Tuning a nanobody against an SseB-like protein

A glutamate on one helix of the target stands out at this site, because a cluster of arginines from the starting nanobody's CDR3 converges on it. The target is a type III secretion system SseB-like protein from Actinomycetes, possibly just one domain of it. Every structure and outcome here is a computed view of the interface, and none is a lab measurement.

Target: MAWRTTTDIREFLDAAGGFLRARPVDNTMLLTEAAYLEAFPDARDQLHGWWTGGGAFLQAPGHAPIVSLLPDEAWEPLAELLPGIPQLGVDARSVPRARSAWPGLTERLRIAVCRARPQKPVVGGRARTATTDDRDLLVSWYHELMAANPGDPSDLAYVVDFPLTYGGLTLWEVDGVPTAMAGRTPVIGGVTRVGASHGVHSEAAFAAACAEAATHADEVLVLTTDEDCEPLFERVRLGPWTNQ

Starting nanobody: QVQLQESGGGLVQAGGSLRLSCAASGHIQSILAMGWFRQAPGKEREFVGAIHSANGATSYADSVKDRFTISRDNAKNTVYLEMNNLKPEDTAVYYCAARVNLAESGGDFARRRYWGQGTQVTVSS

The two are predicted to dock like this:
Amino acid sequence: MAWRTTTDIREFLDAAGGFLRARPVDNTMLLTEAAYLEAFPDARDQLHGWWTGGGAFLQAPGHAPIVSLLPDEAWEPLAELLPGIPQLGVDARSVPRARSAWPGLTERLRIAVCRARPQKPVVGGRARTATTDDRDLLVSWYHELMAANPGDPSDLAYVVDFPLTYGGLTLWEVDGVPTAMAGRTPVIGGVTRVGASHGVHSEAAFAAACAEAATHADEVLVLTTDEDCEPLFERVRLGPWTNQ
Amino acid sequence: QVQLQESGGGLVQAGGSLRLSCAASGHIQSILAMGWFRQAPGKEREFVGAIHSANGATSYADSVKDRFTISRDNAKNTVYLEMNNLKPEDTAVYYCAARVNLAESGGDFARRRYWGQGTQVTVSS
Repeated sequence: MAWRTTTDIREFLDAAGGFLRARPVDNTMLLTEAAYLEAFPDARDQLHGWWTGGGAFLQAPGHAPIVSLLPDEAWEPLAELLPGIPQLGVDARSVPRARSAWPGLTERLRIAVCRARPQKPVVGGRARTATTDDRDLLVSWYHELMAANPGDPSDLAYVVDFPLTYGGLTLWEVDGVPTAMAGRTPVIGGVTRVGASHGVHSEAAFAAACAEAATHADEVLVLTTDEDCEPLFERVRLGPWTNQ
Repeated sequence: QVQLQESGGGLVQAGGSLRLSCAASGHIQSILAMGWFRQAPGKEREFVGAIHSANGATSYADSVKDRFTISRDNAKNTVYLEMNNLKPEDTAVYYCAARVNLAESGGDFARRRYWGQGTQVTVSS
């Protein structure tokens, strides 16, 4: 049993795609990042790998590695392969093994992955799918969104251009004027996530995006730190200890 | 890490007016919107209205949109709920809320909402 690595996202998908697609809810983040890198090739540093006994990691350019569930014996060899990494994304069930393999890392952020609940918008208006005609508006909203979230490594291509290729941006309109947006991932293995929302009617756009997603996917997921959901699983960001 | 402190609740006669305040402190730069929710005894918490941080645009629940106004003082990091023509059915605990998105590896955003402690509004007939 050994780790294999590549900088080629197509080679990664050929080798690890079957493993990832067998559990599309658990592996939703690795699957969607791989789909993005395939659709929008990037020459910057990246590294992806699979454990021949079952397991994978993906490190997109500018991002921390994200790791699937692994057998116990894969963790120490992974730390030898990725020495001195400053941050790591894991399933919460893997935190004890990951912390043993990287003793300098501690839990920095914990995020619940939950099924989206049906909601009705509480404001008047209607939803529509964004098209490339909306791009200038979406670019301006992307900049507002990133300004409010410093340190987020998300590219314009990931937030705007990629979703435009699969109809993954929902606009909320009042009197024909867009007032809010919400985005989702592509549907992979029947699973999609509804993510960022922005604008004066962002709750309406979010609710509408969840409804739209449900017409295409078996599972519509959301990420939250709120205590209001019963999580299917949790993701954890490990990073260096800090006095914050 | 956002802290919200409400004030201005109290007892008021039907047809009267009241102004609630919510002061935000901590990491306020991450706030995308602030708003108000209310909860009457035995009922679920319901949305009242919100103001978006970037452009100051407001939205309201249909039940209050003719009578309530949300405004913001950027210098004080304070949002106000001006309630006019109050009715007994407006009696509730009013909660300030702030919404942030949290960045996550892989380009996703997790959602988080911070809540104040609530302030009681009682409207007598």

Numbering runs sequentially along each chain, with no antibody scheme. The glutamate is target Glu203, and its partners are binder Arg99, Arg111 and Arg113. All mutations are in the binder, and each design is compared with its parent, the best design up to that point.

Design 1 carries p.Ser30Asp and p.Ser59Asn: probably a worse binder. In the parent, CDR1 Ser30 grazes target Ala148, and CDR2 Ser59 grazes target Val123 and His201. The variant cannot be placed reliably, and such light contacts do not explain why.

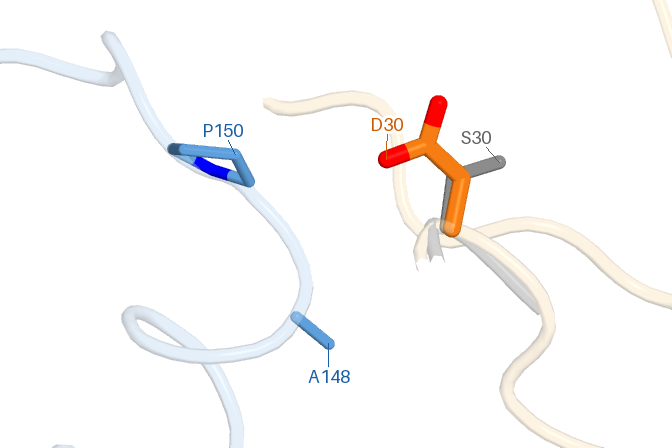
p.Ser30Asp overlaid on the parent's pose near target Ala148 and Pro150, with the old side chain gray, the new one orange and target residues blue. Each close-up shows one of several predicted models, with close polar atoms joined by dashes; a bond that most other predictions lack is treated as absent in the text.

In design 2, with p.Glu104Pro and p.Gly107Ser, predicted recognition is poorer than in the parent. Binder Glu104 originally rests on target Ile111, while the Gly107 backbone hydrogen-bonds to target Ser154. No dependable pose emerges. Both mutations restrict the backbone, so either might disturb the shape of CDR3.

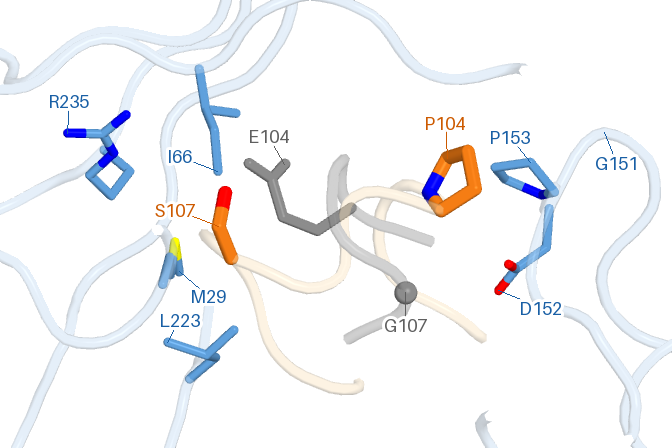
p.Glu104Pro and p.Gly107Ser overlaid on the parent's pose, with target Met29, Asp152, Pro153 and Arg235.

It would seem that p.His52Phe and p.Ser105Trp, design 3, leave predicted affinity higher. Phe52 keeps the histidine's contacts with target Gly199 and Val200 and adds His198. Where binder Ser105 only skims the surface, Trp105 lies against target Ile66, Gly89 and Arg235 through Arg237. Binder Arg111 also gains a hydrogen bond to target Ser197. The indole plausibly covers surface that serine cannot reach, though either mutation could contribute. Both carry forward.

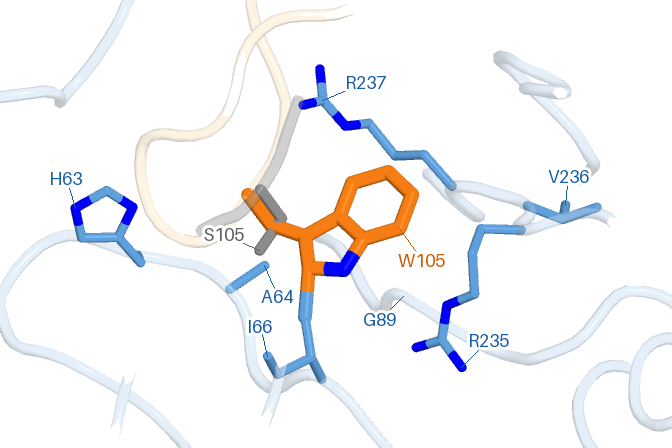
p.Ser105Trp among target Ile66, Gly89, Arg235, Val236 and Arg237.

Design 4 adds p.Leu102Phe and p.Asp108Tyr: probably a neutral change. Phe102 stays on target Leu109 and also reaches Thr225. Binder Asp108 has a salt bridge to target Arg193 and touches Leu223, whereas Tyr108 lies against target Tyr158, Pro163 and Gly183 through Thr185, and bonds to the Val159 and Ala196 backbones. Hydrogen bonds elsewhere in CDR3 come and go. Gains may simply offset losses, and the parent stays.

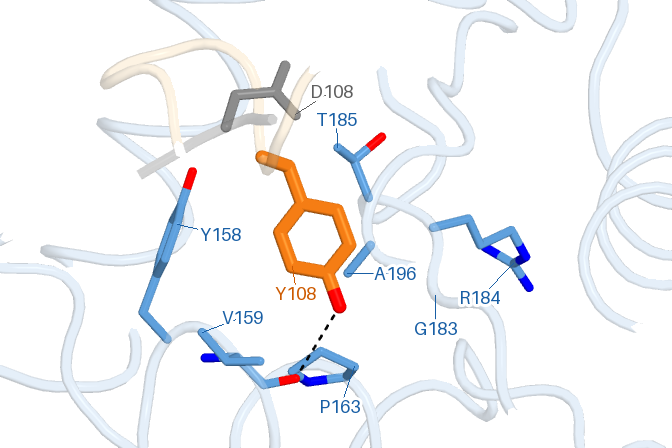
p.Asp108Tyr with target Tyr158, Val159, Pro163 and Ala196.

With p.Leu32Trp and p.Phe52Trp, design 5, modelled recognition is far poorer. The parent's Leu32 sits against target Ala148, and its Phe52 against target His198 through Val200. The variant has no trustworthy pose. Crowding by one or both indoles is a reasonable guess.

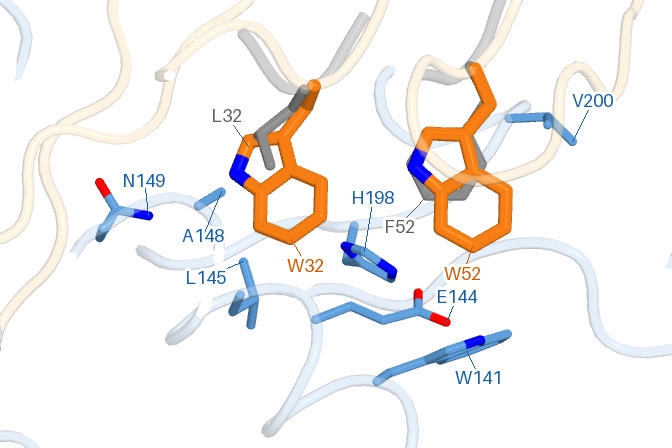
p.Leu32Trp and p.Phe52Trp near target Glu144, Ala148, His198 and Val200.

Design 6, p.Phe52Ile with p.Ser59Tyr, appears to leave predicted affinity much lower. Both original residues touch target Val200, and the variant finds no convincing placement. A branched isoleucine may cover that loop less well than a flat ring, or tyrosine may be too large at binder position 59.

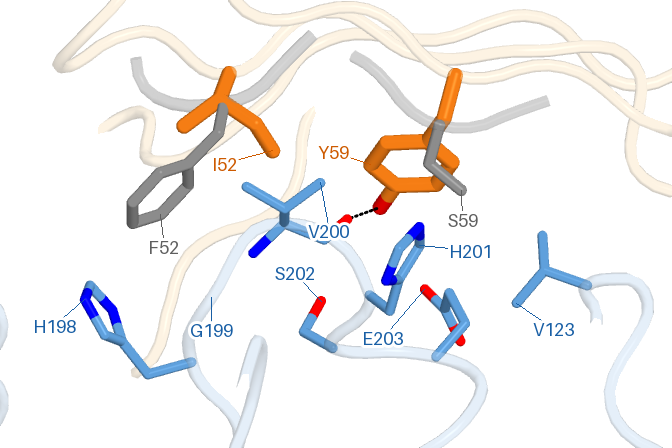
p.Phe52Ile and p.Ser59Tyr beside target Val123 and His198 through Glu203.

Design 7 combines p.Phe52His and p.Arg111Val: a much worse binder, by prediction. In the parent, Arg111 pairs with target Glu203, hydrogen-bonds to Ser197 and leans on Phe206, while its backbone bonds to target Leu223 through Thr225. The variant's pose is unresolved. His52 sits comfortably in the starting design, so suspicion falls mainly on the valine, which lacks arginine's reach and charge.

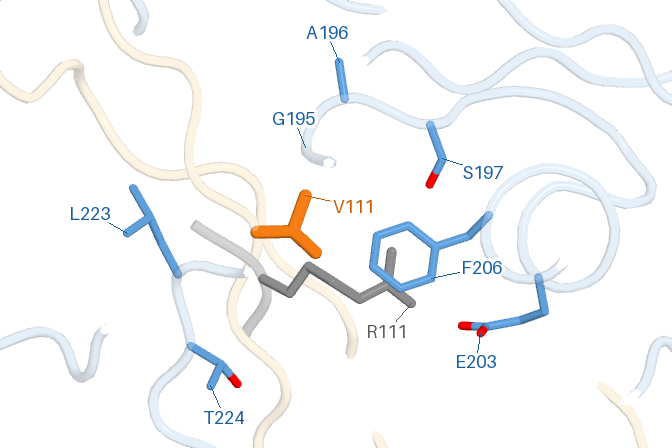
p.Arg111Val with target Ser197, Glu203, Phe206 and Leu223.

In design 8, the p.Ser59Leu and p.Arg112His variant, computed recognition is poorer. Leu59 loses the serine's contact with target Val200 and finds no lasting replacement. His112 stays against target Thr225 and adds a hydrogen bond there, but binder Arg113 loses its backbone bond to target Asp226. A new hydrogen bond evidently need not improve the whole interface.

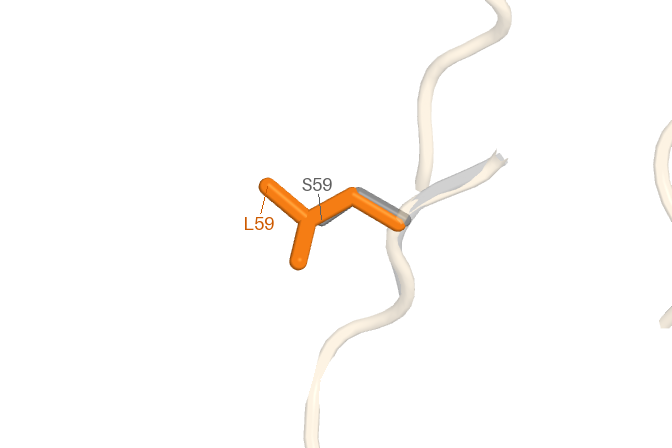
p.Ser59Leu with the parent overlaid on the new pose and no target residue near enough to draw.

It would seem that p.Ala54Lys and p.Gly106Asn, design 9, raise predicted affinity. Lys54 settles against target Glu144, which alanine hardly reaches, though no salt bridge appears. Binder Gly106 only brushes target Glu33, His63 and Tyr158, whereas Asn106 nestles among them and hydrogen-bonds to target Glu33 and Asp155. An amide both donates and accepts hydrogen bonds, which likely suits this polar pocket. Both mutations join the parent.

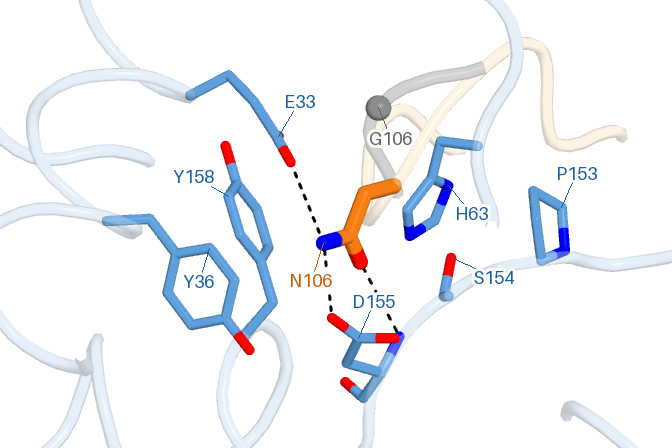
p.Gly106Asn among target Glu33, His63, Asp155 and Tyr158.

Design 10 brings p.Phe109His and p.Ala110Ser: probably a worse binder. The parent's Phe109 contacts target Met146, Asp152, Val159 and Ala196. His109 gains target Leu145 and a hydrogen bond to Asp152, but leaves Met146 and Val159. Ser110 keeps the alanine's contacts with target Ile111 and Leu223. Both mutations put polar groups on largely greasy surfaces, which may be the cost.

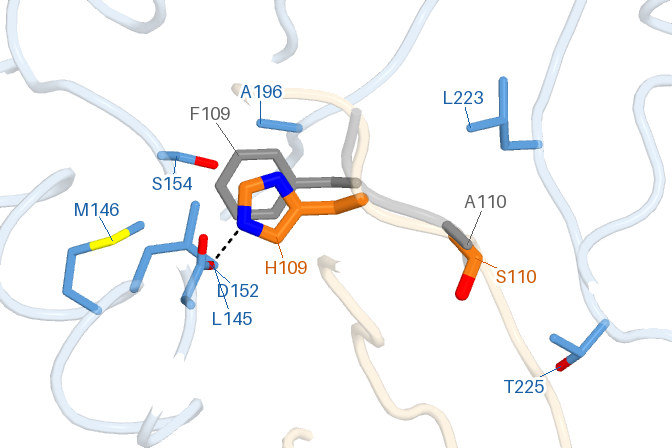
p.Phe109His and p.Ala110Ser with target Leu145, Met146, Asp152, Ala196 and Leu223.

With p.Phe52Gly and p.Asn106Gly, design 11, predicted recognition falls below the parent's. Gly52 lets go of target His198 through Val200, and Gly106 replaces the asparagine's network with just a backbone bond to target His63. Binder Lys54 also comes off target Glu144. Either missing side chain could account for the decline.

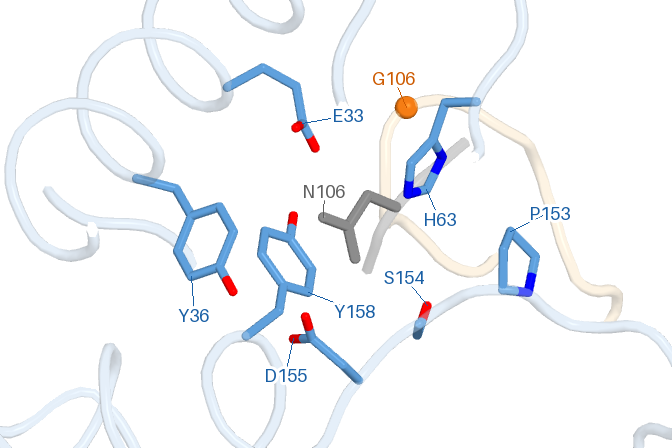
p.Asn106Gly with target Glu33, His63, Asp155 and Tyr158.

Design 12, p.Gly107Ala with p.Arg113Ser, seems to leave modelled affinity far lower. Ala107 keeps the backbone bond to target Ser154 and touches Tyr158, but neighbouring binder Asn106 loses its hold on target Asp155. Ser113 makes a backbone bond to target Asp226 but cannot form the Glu203 salt bridge. A nudged loop and a lost charge are both plausible causes.

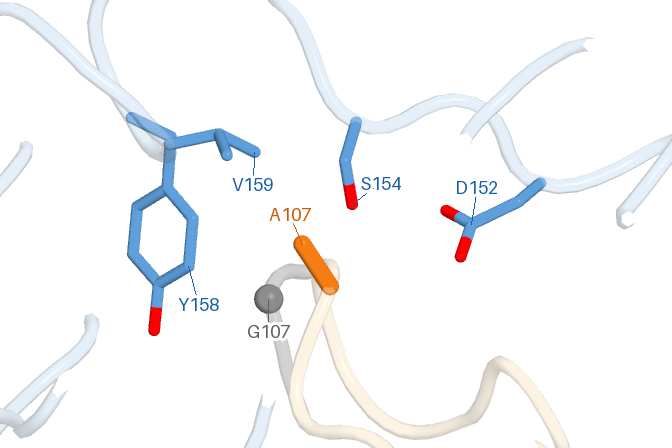
p.Gly107Ala near target Asp152, Ser154, Tyr158 and Val159.

Design 13 has p.Gly107Leu and p.Phe109Leu: expected to bind much worse. The parent uses these positions to hold target Ser154 and the patch around Met146, and the variant yields no reliable pose. Every replacement of binder Gly107 has accompanied a decline, suggesting a need for smallness or flexibility, although none is tested alone.

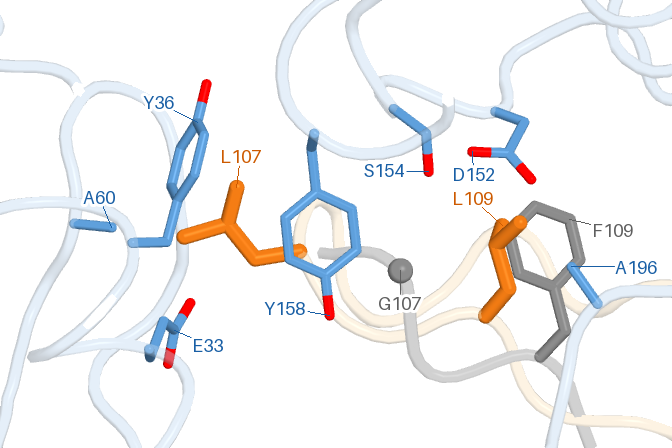
p.Gly107Leu and p.Phe109Leu with target Asp152, Ser154, Tyr158 and Ala196.

In design 14, with p.Ser30Arg and p.Arg112Ile, predicted recognition about equals the parent's. Arg30 remains at the fringe, near target Ala148 and Asn149. Ile112 still touches target Thr225 but loses the hydrogen bond. Salt bridges appear from binder Glu44 and Glu104 to target Arg117 and Arg237, respectively. Binder position 112 apparently can do without its charge, but neither mutation is kept.

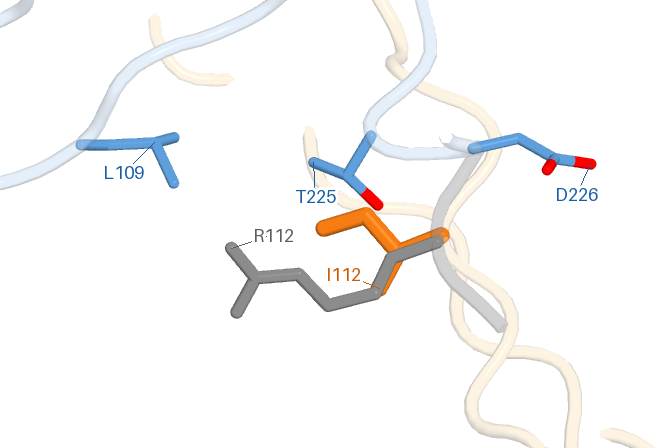
p.Arg112Ile beside target Leu109, Thr225 and Asp226.

It would seem that p.Asn106Gly and p.Arg111Tyr, design 15, lower predicted affinity sharply. Gly106 again gives up the polar network. Tyr111 preserves the backbone bonds to target Leu223 through Thr225, yet loses Ser197, Glu203 and Phe206. The drop exceeds that of design 11, which shares Gly106, hinting that the arginine side chain matters beyond its backbone pairing.

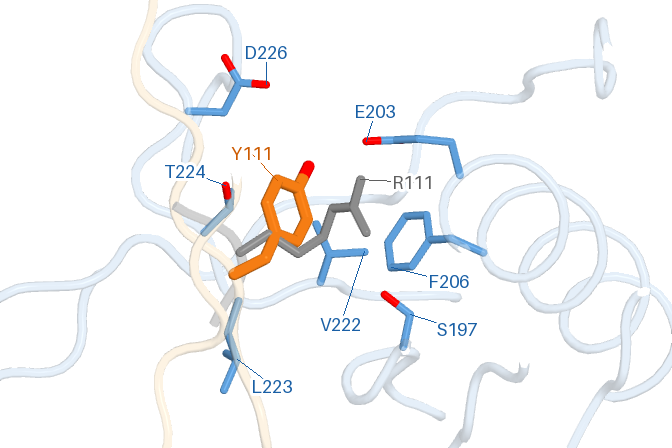
p.Arg111Tyr with target Ser197, Glu203, Phe206, Leu223 and Thr224.

Design 16 pairs p.Leu102Gly with p.Arg113Val: likely a far worse binder. Position 102 makes only glancing contacts before and after, though glycine could loosen the loop. Val113 forfeits the salt bridge to target Glu203, and binder Arg99 and Arg112 lose their hydrogen bonds to target Ser202 and Thr225. As in design 12, removing Arg113 coincides with a large fall.

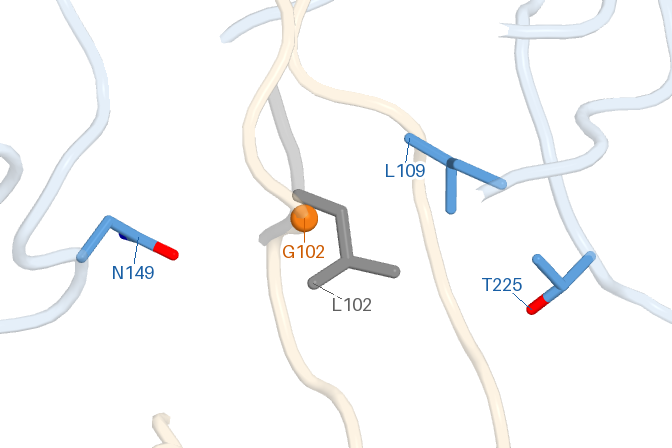
p.Leu102Gly near target Leu109, Asn149 and Thr225.

In design 17, with p.Asn101Leu and p.Glu104Thr, computed recognition improves on the parent. Leu101 keeps the backbone bond to target Asn149 and trades a hydrogen bond to the Ser197 backbone for close contact with Ala196 and Ser197. Binder Glu104 is only loosely engaged in the parent, whereas Thr104 sits on target Ile111 and makes a backbone bond to Arg237. Less polar side chains may fit these surfaces better, though their shares cannot be separated. Both are kept.

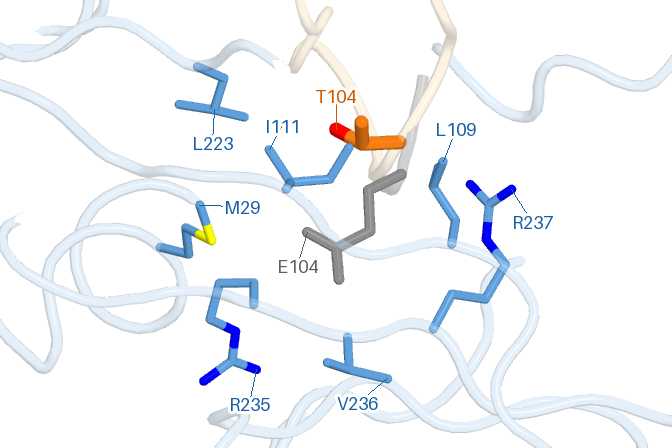
p.Glu104Thr with target Leu109, Ile111, Leu223 and Arg237.

Design 17 is the best overall and is predicted to be far better than the start. It carries p.His52Phe, p.Ala54Lys, p.Asn101Leu, p.Glu104Thr, p.Ser105Trp and p.Gly106Asn.

Final nanobody: QVQLQESGGGLVQAGGSLRLSCAASGHIQSILAMGWFRQAPGKEREFVGAIFSKNGATSYADSVKDRFTISRDNAKNTVYLEMNNLKPEDTAVYYCAARVLLATWNGDFARRRYWGQGTQVTVSS

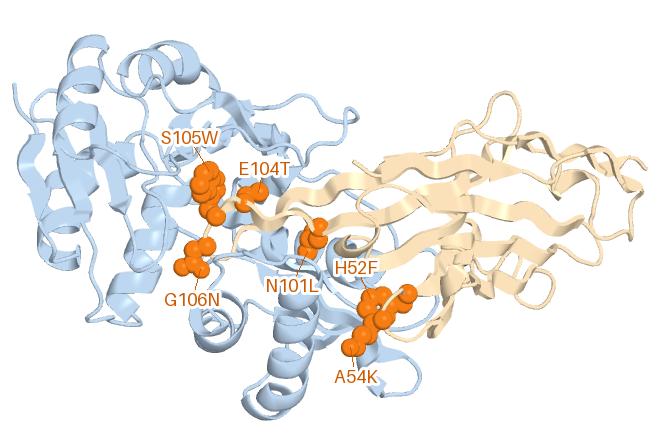
The whole final complex, with the target pale blue, the binder pale orange and side chains that differ from the start as orange spheres.

For this target, the predictions favor an interface carried by CDR3. Binder arginines at 99, 111 and 113 surround target Glu203, with the backbone at 111 paired along target Leu223 through Thr225. In the rest of that binder loop they favor a large aromatic at 105, a hydrogen-bonding amide at 106, glycine at 107, nonpolar side chains at 101, 109 and 110, and a compact threonine at 104. In CDR2 they favor phenylalanine at 52, lysine at 54 and a small serine at 59.

Since the mutations come in pairs, each preference is an inference. With that caveat, the predictions argue against removing Arg111 or Arg113, enlarging Gly107, making 109 and 110 polar, or replacing Phe52 or Asn106.